Interviewer: The target is an SP15-like salivary protein from Phlebotomus, with this sequence: MNYFIAILISAVFLARSCQGDHPESKCIRKLKNKEPECIVHCKYNLYKFTDDRFNINDEHMRKLSDILIKYRAVDAGKKTQVDEHLRKCKDKVMKKSKIPDCDRIMSYYMCVIDHKLIDFDKYDKAMKAYDYSIYVSPI

The starting design is a minibinder of 66 residues: MKAVKELLRFIRKIPPDAQEAAVRLFLKHSPQLKRELSELIGDIDYDNPTDEEVKRIIRELKERGQ

Predicted structure:
């Protein structure tokens, strides 16, 4: 066996064992058998659409609308209407949700995707593309 | 069956691993959904369904939605 080939194979294997996950795969692996209600928040937190205290501030909403436009889920000419929709969803869930928890963020998600401006197939494609652009710790 | 139709419309847009949790969330906040599912499916504790009962609800909804 060529000694240099064996060294190169070993180095590739070690480098791959240190690679990060993407947010969706990490969140599903961590939560699906424990707290599946938290999968959406786990992803949204890593995307910077929410924070770890279940808040949805202006920067979070701006980030989501920017990603929807960047990955072509929504036309750039509709930015103002999307921003208004996200704010209505945030206001609705903050009014209805008395406990800051994963269910609040699930409700926000369901509100966000339920609008004529948001074609779900395009939304899903955009989120998958954005998710793939992010590397997080596997632990 | 307004509440059932609403849940059916959303369920396919929920990540598969979170669908059971989404159904529990809908049940928690919708007495109308509990009544409609009781009429449609019956024999389930809609206030505290088992995991198998939630899976049954999802299966029944997906079959009726096509």
């Amino acid at each position: 066996m060529n000694y240099f080939i064996a060294i190169l194979i070993s180095a590739v294997f070690l480098a791959r064992s240190c690679q990060g996950d993407h947010p969706e795969s990490k969140c599903i692996r961590k939560l699906k058998n424990k707290e599946p209600e938290c999968i959406v928040h786990c992803k949204y937190n890593l995307y910077k659409f929410t924070d770890d205290r279940f808040n949805i501030n202006d920067e979070h909403m701006r980030k989501l609308s920017d990603i929807l436009i960047k990955y072509r889920a929504v036309d750039a000419g509709k930015k103002t209407q999307v921003d208004e929709h996200l704010r209505k969803c945030k206001d609705k869930v903050m009014k209805k949700s008395k406990i800051p928890d994963c269910d609040r963020i699930m409700s926000y998600y369901m509100c966000v995707i339920d609008h004529k401006l948001i074609d779900f197939d395009k939304y899903d494609k955009a989120m998958k593309a954005y998710d793939y652009s992010i590397y997080v710790s596997p632990i | 069956m307004k509440a059932v139709k609403e849940l059916l419309r959303f369920i396919r847009k929920i990540p598969p691993d979170a669908q059971e949790a989404a159904v529990r969330l809908f049940l928690k906040h919708s007495p109308q959904l509990k009544r409609e599912l009781s009429e449609l499916i019956g024999d389930i504790d809609y206030d505290n369904p088992t995991d198998e009962e939630v899976k049954r609800i999802i299966r029944e909804l997906k079959e009726r939605g096509q």

Where does it sit on the target?

Designer: On a mostly helical surface, where the target's I28, V40, M106, Y109, M110, I113 and F120 lie among charged residues such as E24, K43, D103 and D114. The binder meets it with its first two helices and the loop between them. Structures and outcomes alike are computed, not measured, with each mutation's effect inferred from how a model rates the predicted interface.

Interviewer: The first candidate has F10W and L25Y. What do they replace?

Designer: In the binder's first helix, F10 rests against the target's M110, I113 and D114, and in the second, L25 meets D103 and M106. The candidate scores far below the starting design, which remains the parent. The model cannot place it reliably. Both side chains grow, so crowding is plausible, though neither can be singled out.

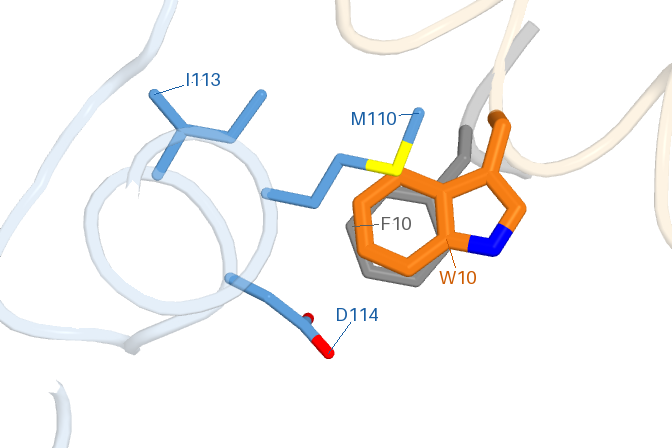
F10W beside the target's M110, I113 and D114, with the old side chain gray, the new one orange and target residues blue. These views use one predicted model apiece and draw its polar contacts as dashes; a bond that most other predictions lack is treated as absent in the text.

Interviewer: What about D17Y and R24Y?

Designer: Both are in the second helix, where D17 touches the target's I28 and K32, and R24 has no steady partner. Predicted binding is improved, and this becomes the parent. Y17 hydrogen-bonds to the target's E24 and K43 and lies against I28, I39 and K43. Y24 makes no lasting contact, so Y17 is the likelier contributor, its ring suiting the isoleucines and its hydroxyl the charged groups.

Elsewhere, the binder's K13 trades a hydrogen bond with Y109 for one with the backbone of I113. Its A21 gains contact with M106 and A22 with M110, while P15 leaves V40.

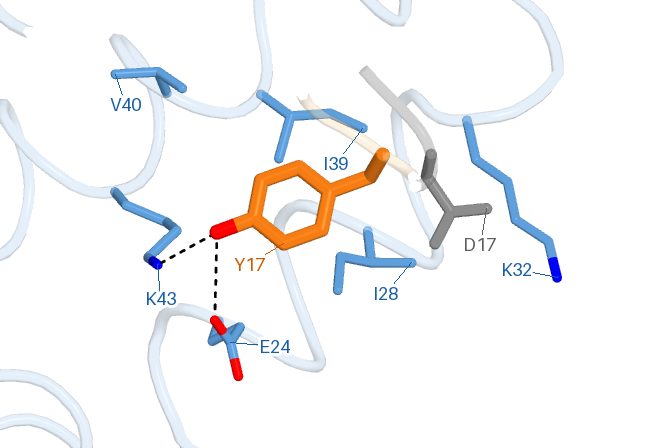
D17Y among the target's E24, I28, K32, I39, V40 and K43.

Interviewer: How do F10Y and K13F fare on that parent?

Designer: F10 covers the target's M110, I113 and D114, while K13, also in the first helix, lies along I113 and F120 and makes that backbone bond. This candidate is predicted to bind worse. Y10 gains a hydrogen bond to D114 but loses I113. F13 keeps both neighbours, but its ring cannot donate a hydrogen bond. Either loss could be responsible.

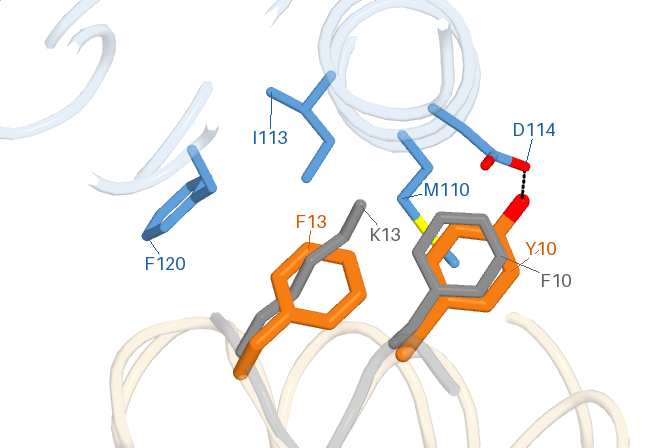
F10Y and K13F with the target's M110, I113, D114 and F120.

Interviewer: And K13E with A21R?

Designer: K13 again starts against the target's I113 and F120, and A21, in the second helix, sits against E37 and M106. Predicted binding is much weaker, and no dependable arrangement emerges. Glutamate may be repelled by the target's D114, or arginine may not fit where alanine does, but there are no contacts to check this against.

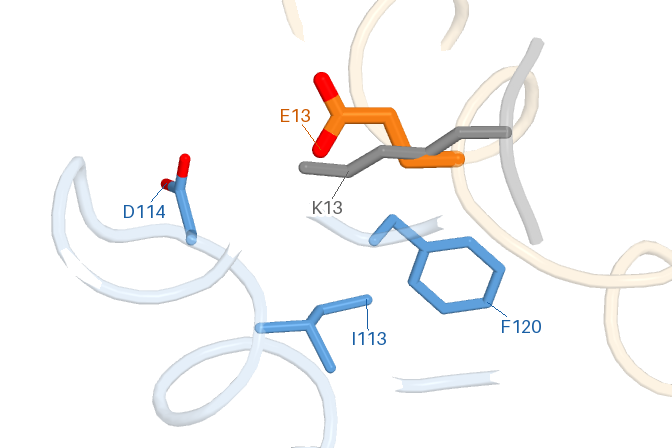
K13E laid onto the parent's pose, near the target's I113, D114 and F120.

Interviewer: What happens with Y17F and H29F?

Designer: Y17 has its hydrogen bonds to the target's E24 and K43, while H29, further along the second helix, only grazes D103. The pair scores far below the parent. F17 still touches E24, I28, I39 and K43 but bonds to none, and F29 finds no steady partner. That suggests the tyrosine hydroxyl matters, although H29F may share the blame.

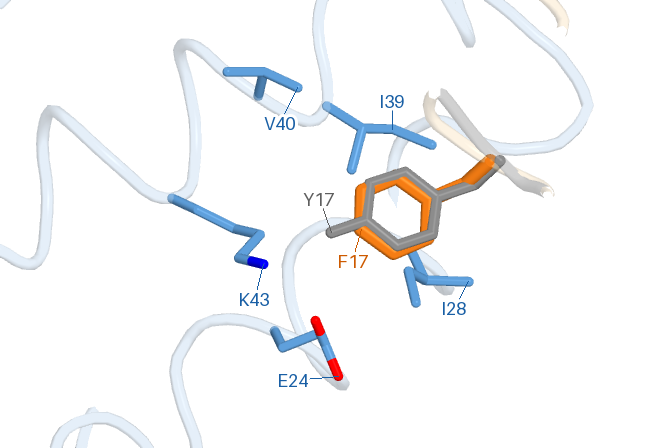
Y17F amid the target's E24, I28, I39, V40 and K43.

Interviewer: Suppose K13E comes with F26Y.

Designer: K13 bonds to the backbone of the target's I113, and F26, in the second helix, leans on M110. Predicted binding is reduced. Y26 keeps M110, but E13 retains only F120, so losing both the bond and the packing at I113 is the likely cost. The drop is smaller than with K13E and A21R, hinting that the arginine does harm of its own.

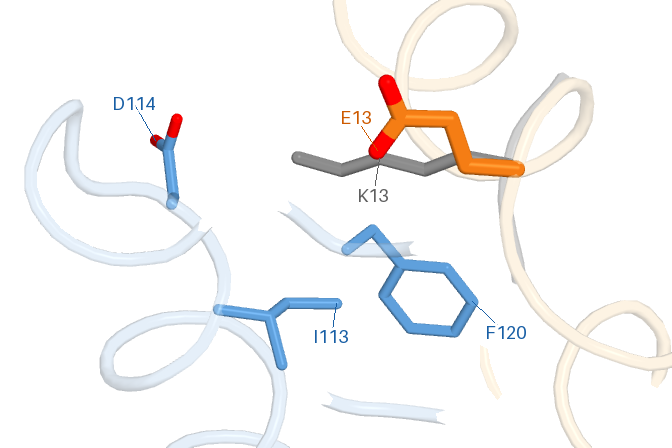
K13E next to the target's I113, D114 and F120.

Interviewer: What do F10L and L25Q do?

Designer: F10 spans the target's M110, I113 and D114, and in this parent L25 meets D103, M106 and S107. The candidate is predicted to bind far worse. L10 loses D114, while Q25 hydrogen-bonds to D103 and S107 and touches M106 and M110. The binder also loses K13's bond to I113 and A22's contact with M110. New hydrogen bonds need not be a gain: they may not repay the cost of taking an amide out of water, especially if packing loosens nearby.

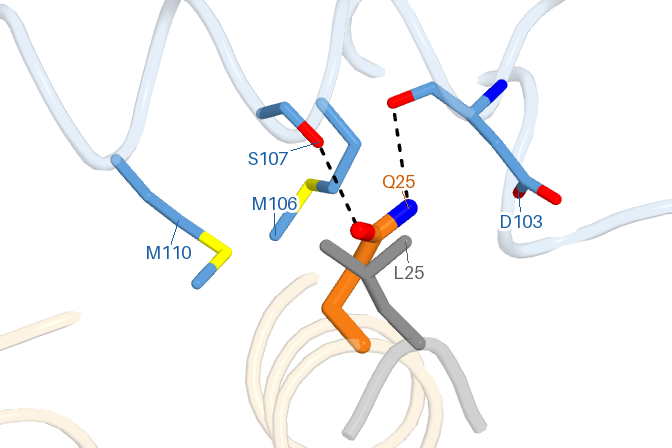
L25Q with the target's D103, M106, S107 and M110.

Interviewer: And two methionines, I14M and L25M?

Designer: I14, in the binder's loop, touches the target's Y109 and F120, and L25 has D103, M106 and S107. Here predicted binding is weaker. M14 keeps Y109 and exchanges F120 for M106 and M110, while M25 exchanges D103 for M110. The contacts don't clearly explain the result, though flexible methionines may cost more to hold in place than branched side chains.

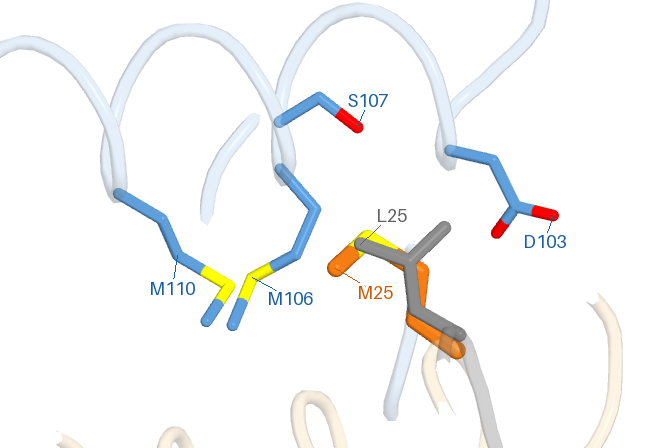
L25M beside the target's D103, M106, S107 and M110.

Interviewer: How about P15N with A21V?

Designer: The loop's P15 just brushes the target's Y109 and F120, and A21 sits against E37 and M106. Predicted binding is sharply reduced, and the binder's placement becomes uncertain. Proline may hold the loop in shape, or position 21 may have room only for something small, which would also fit the arginine result.

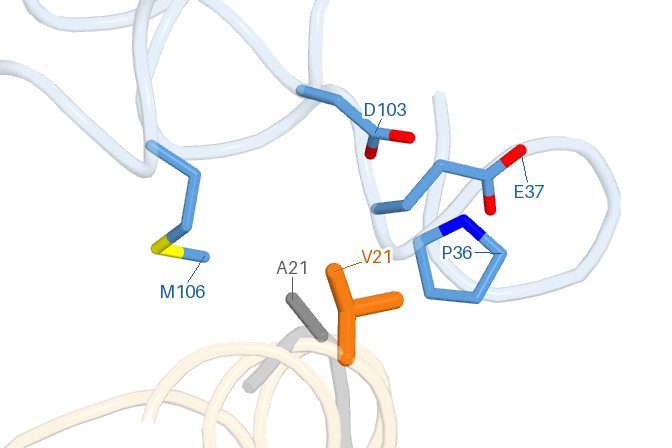
A21V near the target's P36, E37, D103 and M106.

Interviewer: What if F10Y and I14M are combined?

Designer: F10 starts on the target's M110, I113 and D114, and I14 on Y109 and F120. This scores below the parent. Y10 again gives up I113 and bonds to D114, while M14 reaches M106, Y109, M110 and I113 but leaves F120. Both losses recur, so the original packing may be the better fit, but neither mutation appears alone.

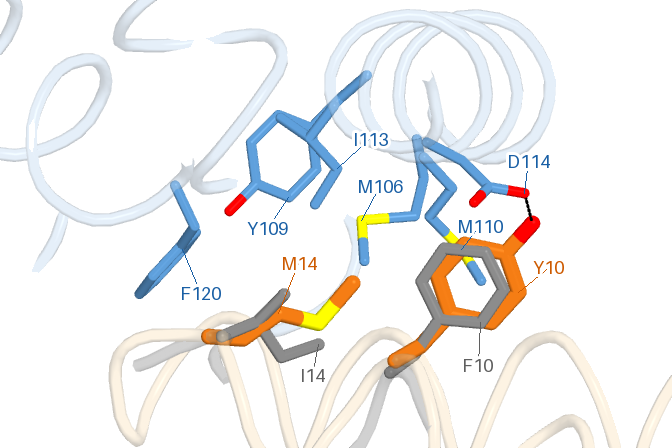
I14M and F10Y with the target's M106, Y109, M110, I113, D114 and F120.

Interviewer: What comes of R9E with L25M?

Designer: R9, in the first helix, forms a salt bridge with the target's D114, and L25 contacts D103, M106 and S107. Predicted binding is far weaker. E9 has no stable contact, and M25 touches D103, M106 and M110. The binder's K13 loses its bond to I113, I14 leaves Y109, and A22 leaves M110. Turning an attraction to D114 into a repulsion probably unsettles the interface, though L25M may contribute.

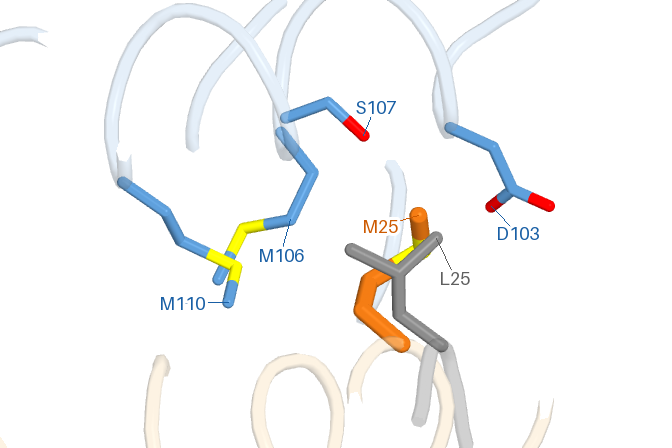
L25M and the target's D103, M106, S107 and M110.

Interviewer: And E6S with F26L?

Designer: E6, in the first helix, puts a negative charge near the target's D114, and F26 rests on M110. Predicted binding is essentially unchanged, so the parent stays. S6 has no steady contact and L26 still meets M110. Apparently the like charge costs little and the ring is dispensable, unless the two effects cancel.

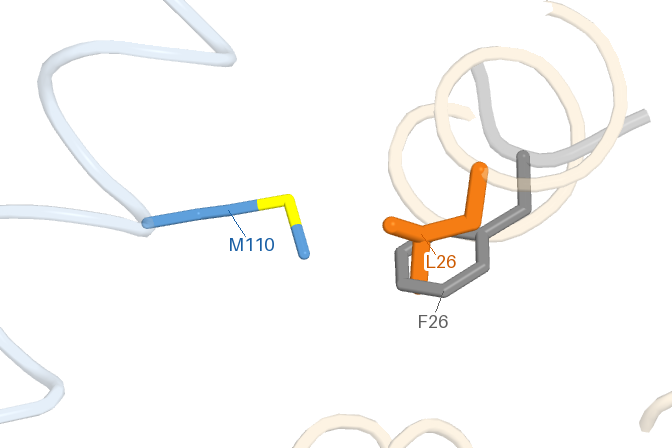
F26L against the target's M110.

Interviewer: How do I14K and E20R compare with the parent?

Designer: I14 lies against the target's Y109 and F120, while E20, in the second helix, hardly reaches P36. The candidate scores far lower, with no trustworthy model of the complex. A charge in a hydrophobic spot is a plausible cause, but E20R cannot be excluded.

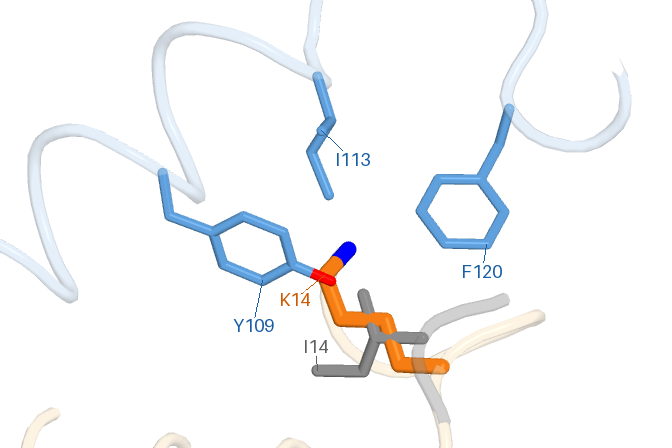
I14K laid onto the parent's pose, by the target's Y109, I113 and F120.

Interviewer: What about two histidines, E6H and F26H?

Designer: They replace the glutamate near the target's D114 and the phenylalanine on M110. The result is about level with the parent, which is kept. H6 only skims D114, and H26 maintains contact with M110. This adds to the impression that both positions are tolerant.

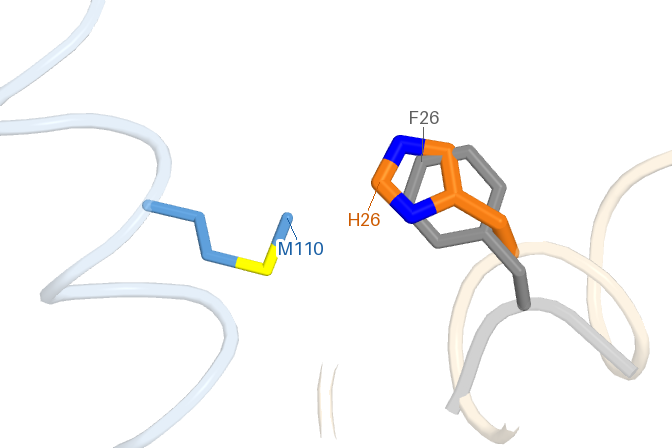
F26H beside the target's M110.

Interviewer: What follows from P15I and A18L?

Designer: Both original residues make only glancing contact, P15 with the target's Y109 and F120, and A18, in the second helix, with M106 and Y109. The candidate is predicted to bind much worse and has no reliable placement. Both replacements of P15 end this way, which suggests the loop needs proline's rigidity, though each comes with another mutation.

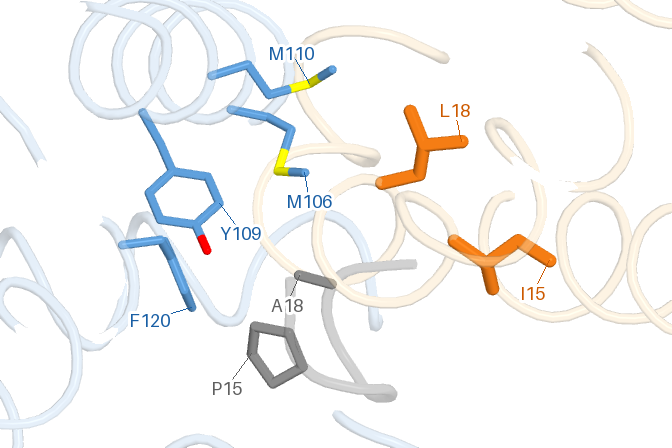
P15I and A18L laid onto the parent's pose, with the target's M106, Y109, M110 and F120.

Interviewer: And A18L with A22V?

Designer: A18 lightly touches the target's M106 and Y109, and A22, a helical turn along, sits on M110. This candidate scores above the parent and replaces it. L18 settles against V40 and Y109, while V22 stays on M110. The larger hydrophobic side chains probably fill space that the alanines leave open, though their shares can't be separated. It also points to P15I as the likelier problem in the previous candidate.

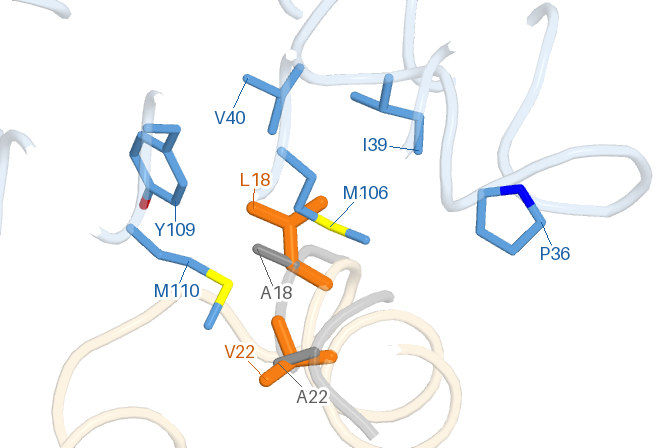
A18L and A22V among the target's P36, I39, V40, M106, Y109 and M110.

Interviewer: Which design is best overall?

Designer: That one, carrying D17Y, A18L, A22V and R24Y. Its interface is confidently modelled, and it is predicted to bind far better than the start. Its sequence is: MKAVKELLRFIRKIPPYLQEAVVYLFLKHSPQLKRELSELIGDIDYDNPTDEEVKRIIRELKERGQ

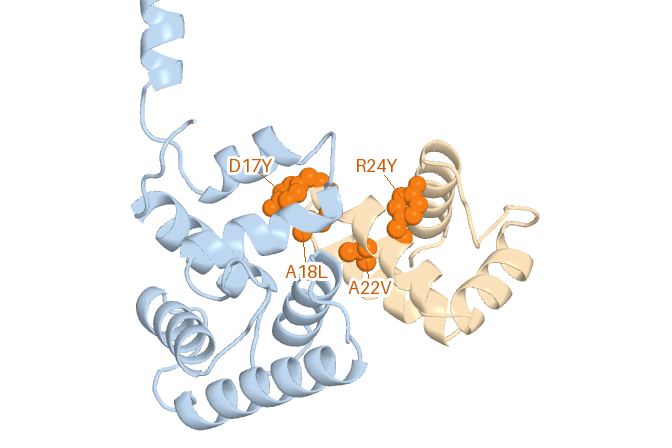
The final complex, with the target pale blue, the binder pale orange and side chains that differ from the start as orange spheres.

Interviewer: So what does this target want from a binder?

Designer: The predictions favor a hydrophobic centre, with the binder's F10, I14, L18, V22 and L25 covering the target's V40, M106, Y109, M110 and I113. Around it they favor well-matched polar groups: tyrosine at binder position 17 for E24 and K43, arginine at 9 for D114, and lysine at 13 for the backbone of I113. In the final model, the binder's K28 also forms a salt bridge with D103. Binder positions 6 and 26 seem to allow variety.

Because the mutations come in pairs, what to avoid is an inference. On the binder, the predictions argue against replacing P15, enlarging A21, removing the hydroxyl of Y17, putting acids at 9 or 13, and exchanging F10, I14 or L25 for side chains of a different shape or greater polarity.